His149 is the residue to find first on this target. It sits on a helix beside Asp148, within reach of two lysines, Lys185 and Lys189, so one small patch offers an aromatic ring, a negative charge and two positive ones. The target is an AAA+ ATPase domain-containing protein from Bacteria, and the binder is a nanobody. Everything said here about structure or binding is computed; nothing has been measured. Residues are numbered sequentially along each chain, not by an antibody scheme.

Target sequence: MTKILKKYTIIPPELYVKRSADNQLQNIIDEMERPGYVLVARQMGKTNLLFNAKRELENDNRLFVYVDLSNTFEKERECYQNIVDLIIEPNENILRESIPEIISLRQLKLSPHQEYLKSLRIILNELQGDLIIILDEIDALRNCNYSDHIFAQIRSTYFARTNFPVLKKITYVLSGVIEPSDLIKDRNKSPFNIGEKIYLDDLLMRSI

Around His149 the site has helix residues His113, Gln114, Leu117, Ala152, Ser156, Ala160 and Asn163, and loop residues that include Lys109, Leu110, Ser111 and Phe164. Glu76 and Asp186 add further negative charge.

Starting binder sequence: EVQLVESGGGLVQAGGSLRLSCVASGITVEDDFLAWYRQPPGNERDWVATIFDGATDYADSVKGRFTVSRDNAKNTLYLQMNSLEPEDTATYYCWDEFRSIWGQGTLVTVSS

This is the structural model for those sequences.
Amino acid sequence: MTKILKKYTIIPPELYVKRSADNQLQNIIDEMERPGYVLVARQMGKTNLLFNAKRELENDNRLFVYVDLSNTFEKERECYQNIVDLIIEPNENILRESIPEIISLRQLKLSPHQEYLKSLRIILNELQGDLIIILDEIDALRNCNYSDHIFAQIRSTYFARTNFPVLKKITYVLSGVIEPSDLIKDRNKSPFNIGEKIYLDDLLMRSI
Amino acid sequence: EVQLVESGGGLVQAGGSLRLSCVASGITVEDDFLAWYRQPPGNERDWVATIFDGATDYADSVKGRFTVSRDNAKNTLYLQMNSLEPEDTATYYCWDEFRSIWGQGTLVTVSS
Repeated sequence: MTKILKKYTIIPPELYVKRSADNQLQNIIDEMERPGYVLVARQMGKTNLLFNAKRELENDNRLFVYVDLSNTFEKERECYQNIVDLIIEPNENILRESIPEIISLRQLKLSPHQEYLKSLRIILNELQGDLIIILDEIDALRNCNYSDHIFAQIRSTYFARTNFPVLKKITYVLSGVIEPSDLIKDRNKSPFNIGEKIYLDDLLMRSI
Repeated sequence: EVQLVESGGGLVQAGGSLRLSCVASGITVEDDFLAWYRQPPGNERDWVATIFDGATDYADSVKGRFTVSRDNAKNTLYLQMNSLEPEDTATYYCWDEFRSIWGQGTLVTVSS
């Protein structure tokens, strides 16, 4: 068991052992009602959880996008544009009409928040099915002066569904090695207040 | 019902200062995600400044000259505008990011 785990960075699906965290994450993704967050003291098994969720749950009606936040940006707008680019660039064939609209949108003098939210609405109006955005390495945001704005933006996506029902087609999974209280001063504005913490047990693997 | 009411606009000479106010009702300014926009004559509304939980951000064109702040006791958002230029002439709007609600606007005219 231990020697086999060292052989794999990502455990193959036939050797992967589901944990309660896998079922929690599946339920959050199936419901699309609230964000999930995987916050652990150590990096144990977090990557395998997220990648197993993608390979088992992604289908023609459900697109997963993985965003690694460890490479921080100086400006909030750049962070949002990177997220949008990571949605678009691997999926240009199915998001072809969104590209020129997003380029035009970026020429306007909107706040970073509004530019991002309108970009998501453009994408979701064209996308067939649902979008799951995995924001990994969120503890890197400690080094950014705009981290509270990013978490407020995530929360506002869920509240904006009242005015823009197309936003029901997107949810977030937040992942990192940090407690939510270490990132956000105002817990009433945090997505972690409306989300579900996913409890992660030790990583296991089936015997061959 | 949520309302945002701007005031404090007027005519000012280039280089002068004005302070705009946005009085809110139906929300608590301390807990909200608020912004200032401006609409120059014949143009679209341009973002000016944002405040949330004490964190602020500014459009490059106003950075260093404008300051957004709030008075939680009066439930009021402020925009202090210094070193005004004719290009700052616009109707200024208060905006609620969470609710997508505009105020009615207050006109600022900067003369050369």

In the starting model, the binder's CDR1 lays Phe33 on His113 and Ala152. CDR2 places Phe52 across Asp148, His149, Ala152 and Lys189, with Asp53 near Asp148 and Asp186, and Asp57 near Glu76. In CDR3, Glu97 hydrogen-bonds to Ser111 and Gln114, and Phe98 packs against Ser156. From the framework, Tyr37 and Trp47 hold the Ser111 loop. This design is the first baseline.

The first variant combines D31N and F33S in CDR1, F52H in CDR2 and E97Y in CDR3. Binding call: much weakened relative to the baseline, as predicted. Asp31 and Phe52 both touch Lys189 in the baseline, Phe33 covers His113 and Ala152, and Glu97 bonds to Ser111 and Gln114. The model finds no reliable placement for the variant, so there are no new contacts to read. Losing two phenylalanines and two negative charges together may be too much, but the four effects can't be separated. The baseline stays.

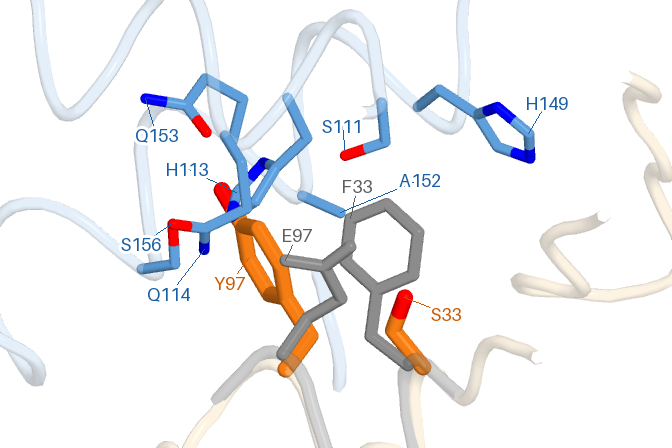
E97Y and F33S laid onto the earlier design's placement, with the old side chains gray, the new ones orange and target residues such as Ser111, His113, Gln114 and Ala152 blue. Only one of the repeated predictions is pictured each time, with dashes for its possible hydrogen bonds; the text goes by what most predictions agree on, which may be fewer bonds.

The next variant is a single CDR3 mutation, S100F. The predicted binding outlook is likely positive. Ser100 only grazes the target's Asn163 and Phe164, whereas Phe100 packs against Leu117, Ala160 and Phe164. Asp31 gives up its packing on Lys189. The probable reason is that a large aromatic side chain suits this mostly nonpolar pocket better than a small polar one. S100F is carried forward into the new baseline.

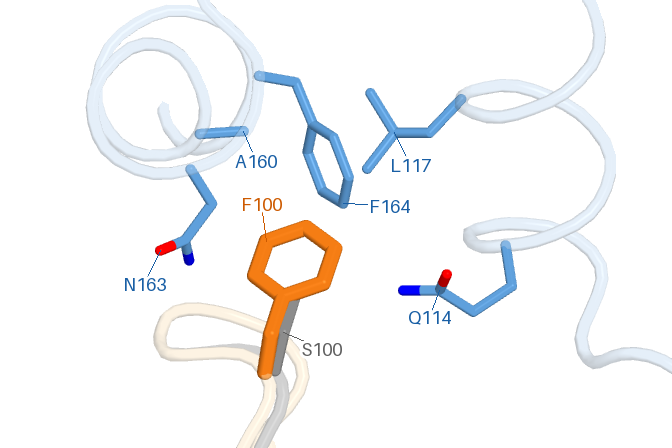
S100F beside the target's Leu117, Ala160, Asn163 and Phe164.

D57S is tried alone at the end of CDR2. Binding after D57S is predicted to be weaker. Asp57 sits near the target's Glu76, like charge facing like, and Ser57 makes only slight contact with Glu76 and His149. Removing a repulsion should help if anything, so the contacts don't explain this result. The mutation is dropped.

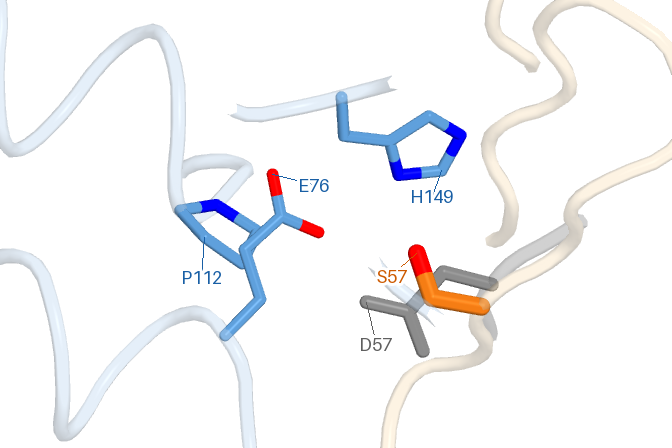
D57S near the target's Glu76, Pro112 and His149.

Another variant pairs D57E in CDR2 with F100M in CDR3. Relative to the baseline, the pair is predicted to bind worse. Glu57 keeps a negative charge close to the target's Glu76, just as Asp57 does. Met100 still packs against Leu117 and Phe164 but loses Ala160. The thinner fit at position 100 may contribute, though nothing here separates it from the change at 57. Neither mutation is kept.

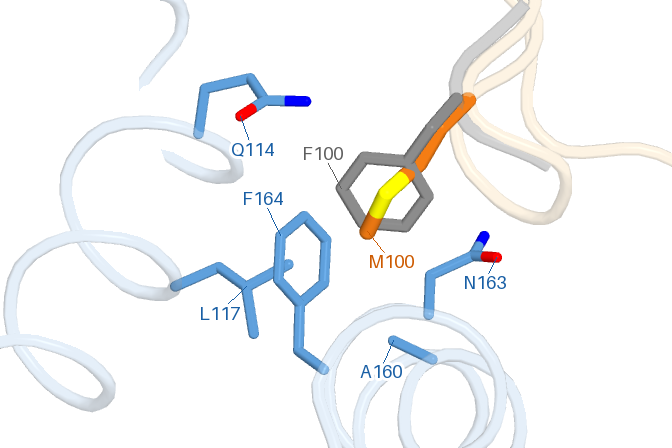
F100M beside the target's Leu117, Ala160, Asn163 and Phe164.

Four mutations come together next: F33M in CDR1, D53G and A55S in CDR2, and F100Q in CDR3. Binding call: about unchanged relative to the baseline, by prediction. Met33 trades Ala152 for His149 while keeping His113. Gly53 loses the like-charge approach to Asp148 and touches nothing steadily. Ser55 packs on His149, where the backbone of Ala55 had hydrogen-bonded to it. Gln100 gains a hydrogen bond to Gln114 but keeps only Phe164 from the nonpolar pocket. Gains and losses may cancel, and no single mutation can be judged. The baseline stands.

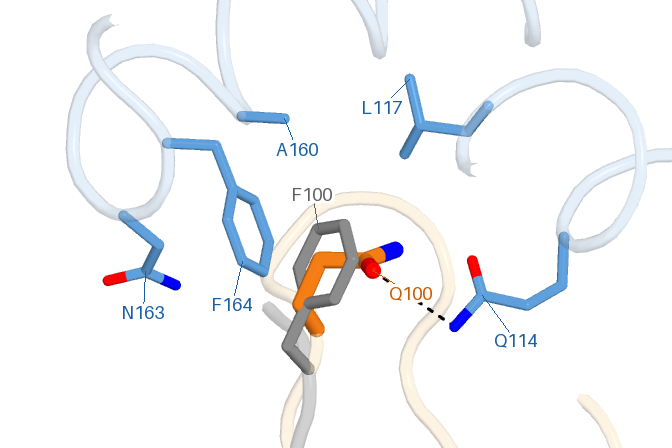
F100Q with the target's Gln114, Leu117, Ala160 and Phe164.

D53A and A55N change CDR2 alone. The predicted binding outlook is likely neutral. Ala53 packs on Asp148 in place of the nearby negative charge. Asn55 keeps the backbone hydrogen bond to His149 and adds packing there. Both mutations leave the main contacts in place, which may be why the prediction hardly moves. The pair is not carried forward.

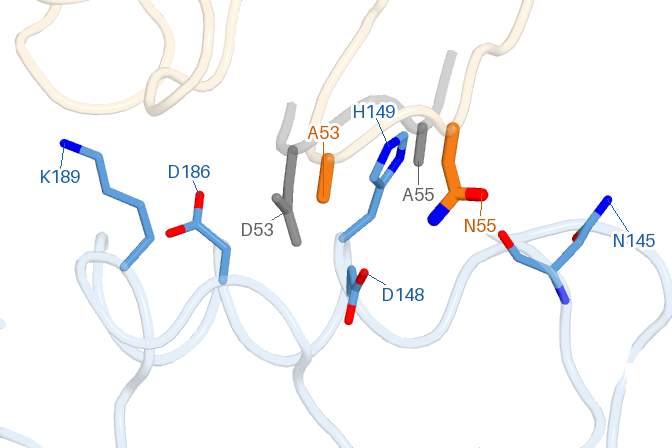
A55N and D53A around the target's Asn145, Asp148, His149 and Lys189.

The following variant joins F33T in CDR1 to F98Y in CDR3. Binding after F33T and F98Y is predicted to be much weaker. Phe33 packs on His113 and Ala152, but Thr33 does little more than graze Lys189. Tyr98 keeps Ser156 and loses Ala152. The backbone bond from Ala55 to His149 also disappears, while Asp31 gains one to Lys189. The short Thr33 side chain probably leaves its surface uncovered, though the share owed to Tyr98 is unknown. Both mutations are dropped.

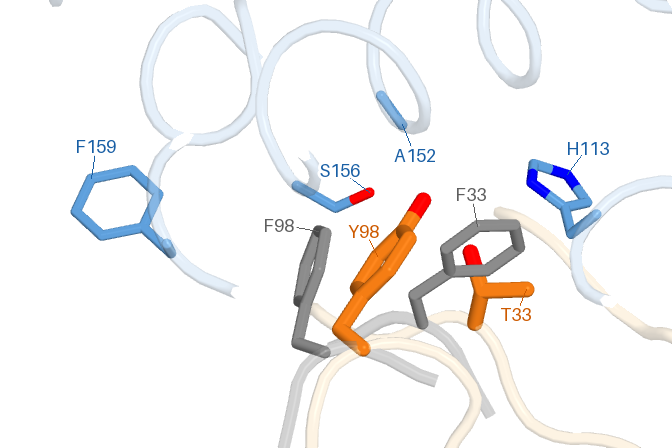
F98Y and F33T with the target's His113, Ala152, Ser156 and Phe159.

D53V in CDR2 is now combined with E97T in CDR3. Relative to the baseline, the pair is predicted to bind far worse. Asp53 has only its uneasy approach to Asp148 to lose, but Glu97 hydrogen-bonds to Ser111 and Gln114 and packs on His113. The model settles on no dependable placement, so the new contacts are unknown. Replacing the longer, charged Glu97 with threonine may remove an anchor, but Val53 could share the blame. The baseline is unchanged.

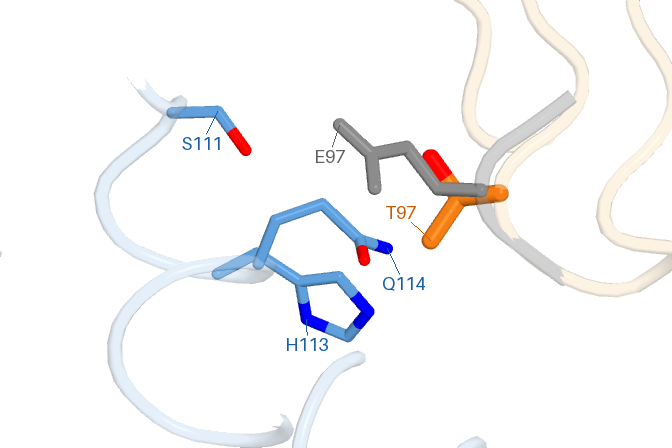
E97T laid onto the earlier design's placement, near the target's Ser111, His113 and Gln114.

F52Y adds one hydroxyl group in CDR2. Binding call: about unchanged relative to the baseline, again a prediction. Phe52 in this baseline packs on Asp148 and Ala152. Tyr52 covers those plus His149 and Lys189, and its side chain hydrogen-bonds to the backbone of Lys189. The longer contact list brings no predicted gain, and the contacts don't say why. Phe52 stays.

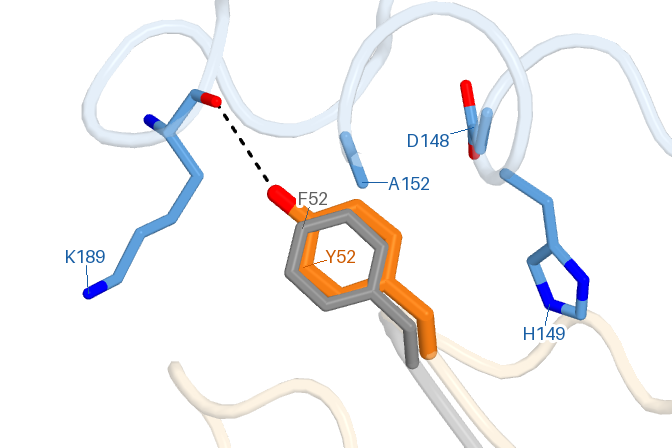
F52Y over the target's Asp148, His149, Ala152 and Lys189.

The next variant carries F33M in CDR1 with D53S, A55H and D57S in CDR2. The predicted binding outlook is likely positive. Met33 packs on His113 and His149. Ser53 hydrogen-bonds to Asp148, where Asp53 had set like charge against it. His55 keeps the backbone bond to His149, adds a side-chain bond to the backbone of Asn145, and packs on Asn145, Tyr146 and His149. Ser57 barely reaches Glu76 and His149. Easing the charge clash at Asp148 may help, but the four mutations aren't separated. All four join the baseline.

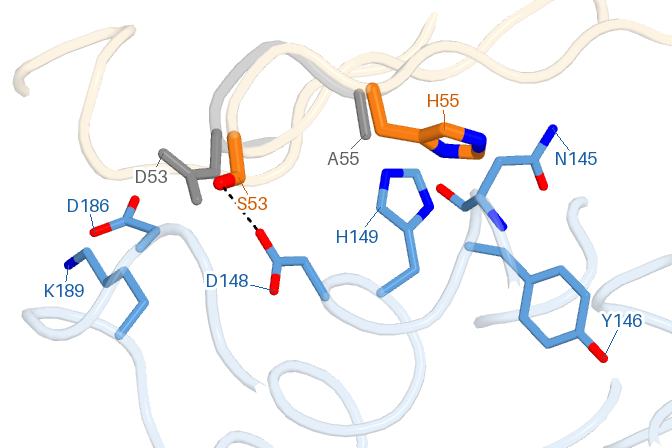
A55H and D53S among the target's Asn145, Tyr146, Asp148 and His149.

F98P tests CDR3 on this new baseline. Binding after F98P is predicted to be much weaker. Phe98 packs on His113, Ala152 and Ser156, while Pro98 only brushes Asn163. Hydrogen bonds from Ser53 to Asp148, His55 to the backbone of Asn145 and Glu97 to Ser111 vanish too, though Glu97 gains one to His113. Proline is probably too small to replace the aromatic ring here. Phe98 is retained.

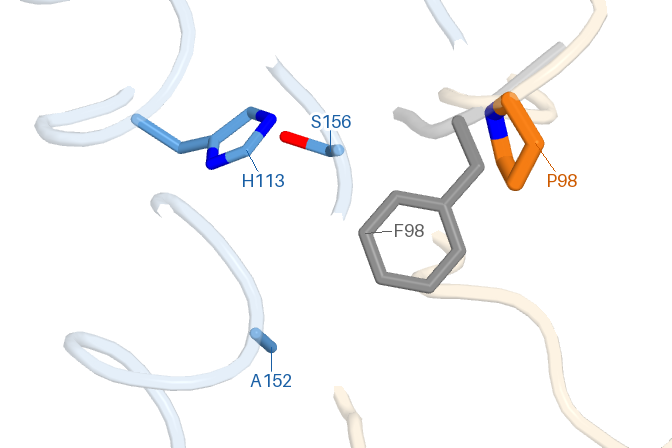
F98P with the target's His113, Ala152 and Ser156.

M33Y in CDR1 is paired with E97S in CDR3. Relative to the baseline, this variant is predicted to bind far worse. Tyr33 looks well placed, packing on His113, His149 and Ala152 and hydrogen-bonding to Glu76. Glu97, however, gives up its hydrogen bond to Ser111 and its packing on His113, and Ser97 offers only a backbone bond to Ser156. The lost reach of glutamate is the likelier cause, although Tyr33 is not cleared. Neither mutation is kept.

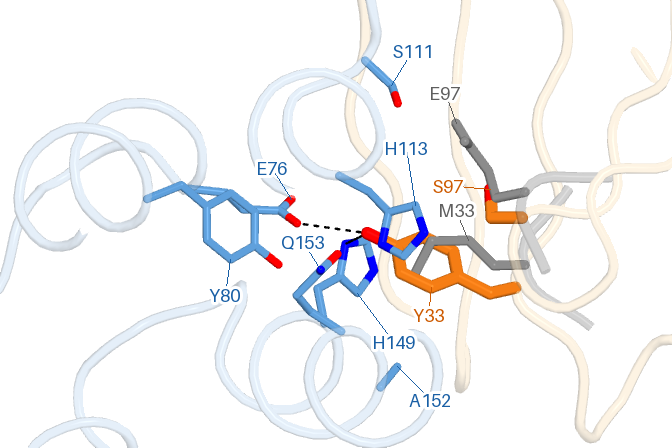
M33Y and E97S with the target's Glu76, Ser111, His113 and His149.

H55S trims the CDR2 side chain at position 55. Binding call: about unchanged relative to the baseline, as predicted. His55 reaches Asn145, Tyr146 and His149. Ser55 keeps only His149, through packing and the backbone hydrogen bond. That shared contact may be the part that matters, with the rest adding little. His55 remains in the baseline.

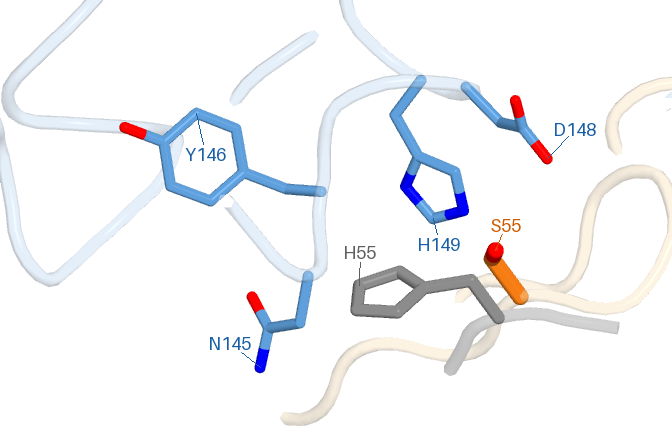
H55S near the target's Asn145, Tyr146, Asp148 and His149.

I51F and G54D both fall in CDR2. The predicted binding outlook is likely positive. Neither Ile51 nor Gly54 has a steady contact beforehand. Phe51 merely skims His149, but Asp54 forms a salt bridge with Lys185. Phe52 also gains packing on Asp186, while Asp31 loses its packing on Lys189 and His55 its bond to the backbone of Asn145. The new pairing of opposite charges is the plainest explanation, though Phe51 isn't tested separately. Both mutations enter the baseline.

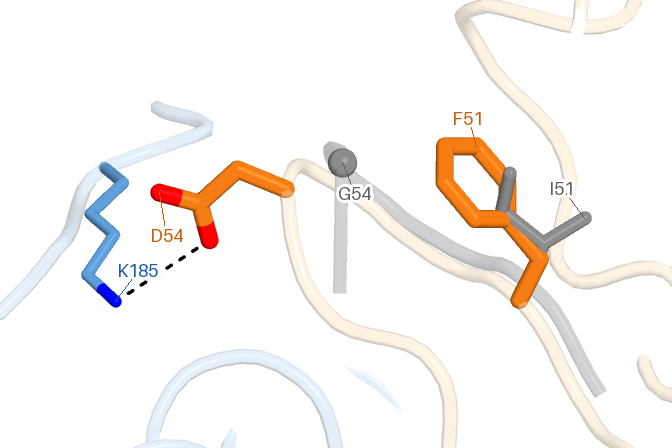
G54D and I51F, with the target's Lys185.

F100K returns to the CDR3 pocket. Binding after F100K is predicted to be weaker. Phe100 packs on Leu117, Ala160, Asn163 and Phe164, and Lys100 only skims His113 and Leu117. A positive charge probably sits poorly in so nonpolar a place. Phe100 stays.

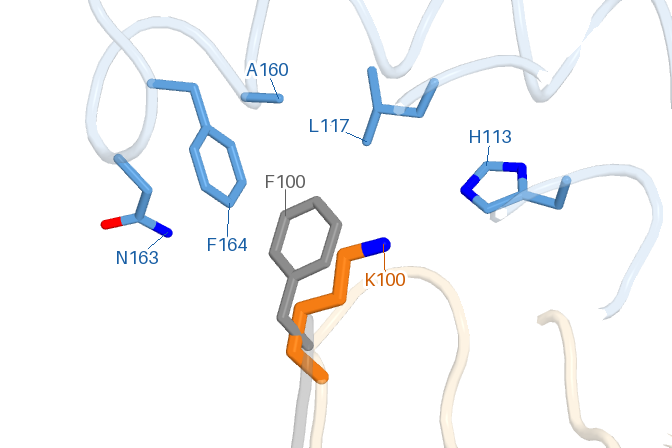
F100K beside the target's His113, Leu117, Ala160 and Phe164.

The best design overall is therefore the baseline carrying S100F, F33M, D53S, A55H, D57S, I51F and G54D, predicted to bind far better than the starting binder.

Final binder sequence: EVQLVESGGGLVQAGGSLRLSCVASGITVEDDMLAWYRQPPGNERDWVATFFSDHTSYADSVKGRFTVSRDNAKNTLYLQMNSLEPEDTATYYCWDEFRFIWGQGTLVTVSS

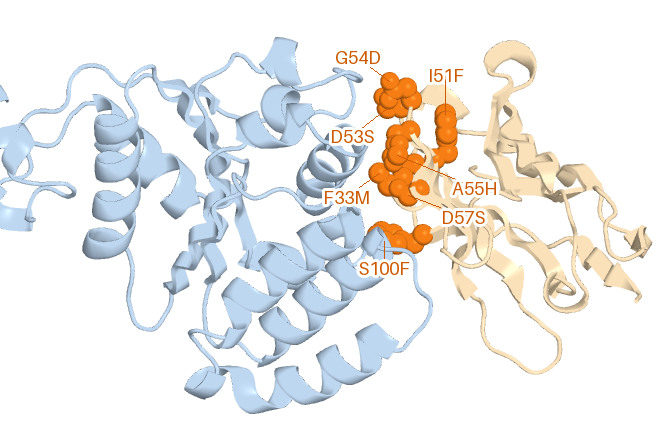
The whole final complex, target pale blue and binder pale orange, with the side chains that differ from the start shown as orange spheres.

For the next binder, the predictions favor building CDR3 around two aromatic side chains. Position 100 wants phenylalanine against Leu117, Ala160 and Phe164: serine and lysine each do worse in single comparisons, methionine appears in a weaker pair, and glutamine only breaks even among other changes. Position 98 also wants phenylalanine, over Ala152 and Ser156. Proline there is clearly unfavorable, while tyrosine is seen only in a poor pair. Position 97 favors glutamate, which reaches Ser111 and His113. Tyrosine, threonine and serine all appear in large predicted losses, though always with other mutations.

Position 33 should cover His113 with a sizeable nonpolar side chain, either phenylalanine or methionine. Serine, threonine and tyrosine occur only in failing combinations, so the case against them is suggestive. At 52, phenylalanine and tyrosine look equivalent over Asp148 and Ala152, and histidine is seen only in a failing group.

The rest of CDR2 is more forgiving. Position 53 tolerates a small or polar residue beside Asp148, and serine there belongs to an improved group, but valine appears in a failing pair. Position 55 needs little beyond contact with His149. Aspartate at 54 is worth keeping for Lys185, with the caution that it arrives alongside Phe51. Position 57 remains unsettled, since serine loses alone yet belongs to that same improved group. Tyr37, Trp47 and Trp95 hold Ser111, Lys109 and Gln114 in the final model but are never varied, so they are best left alone until tested.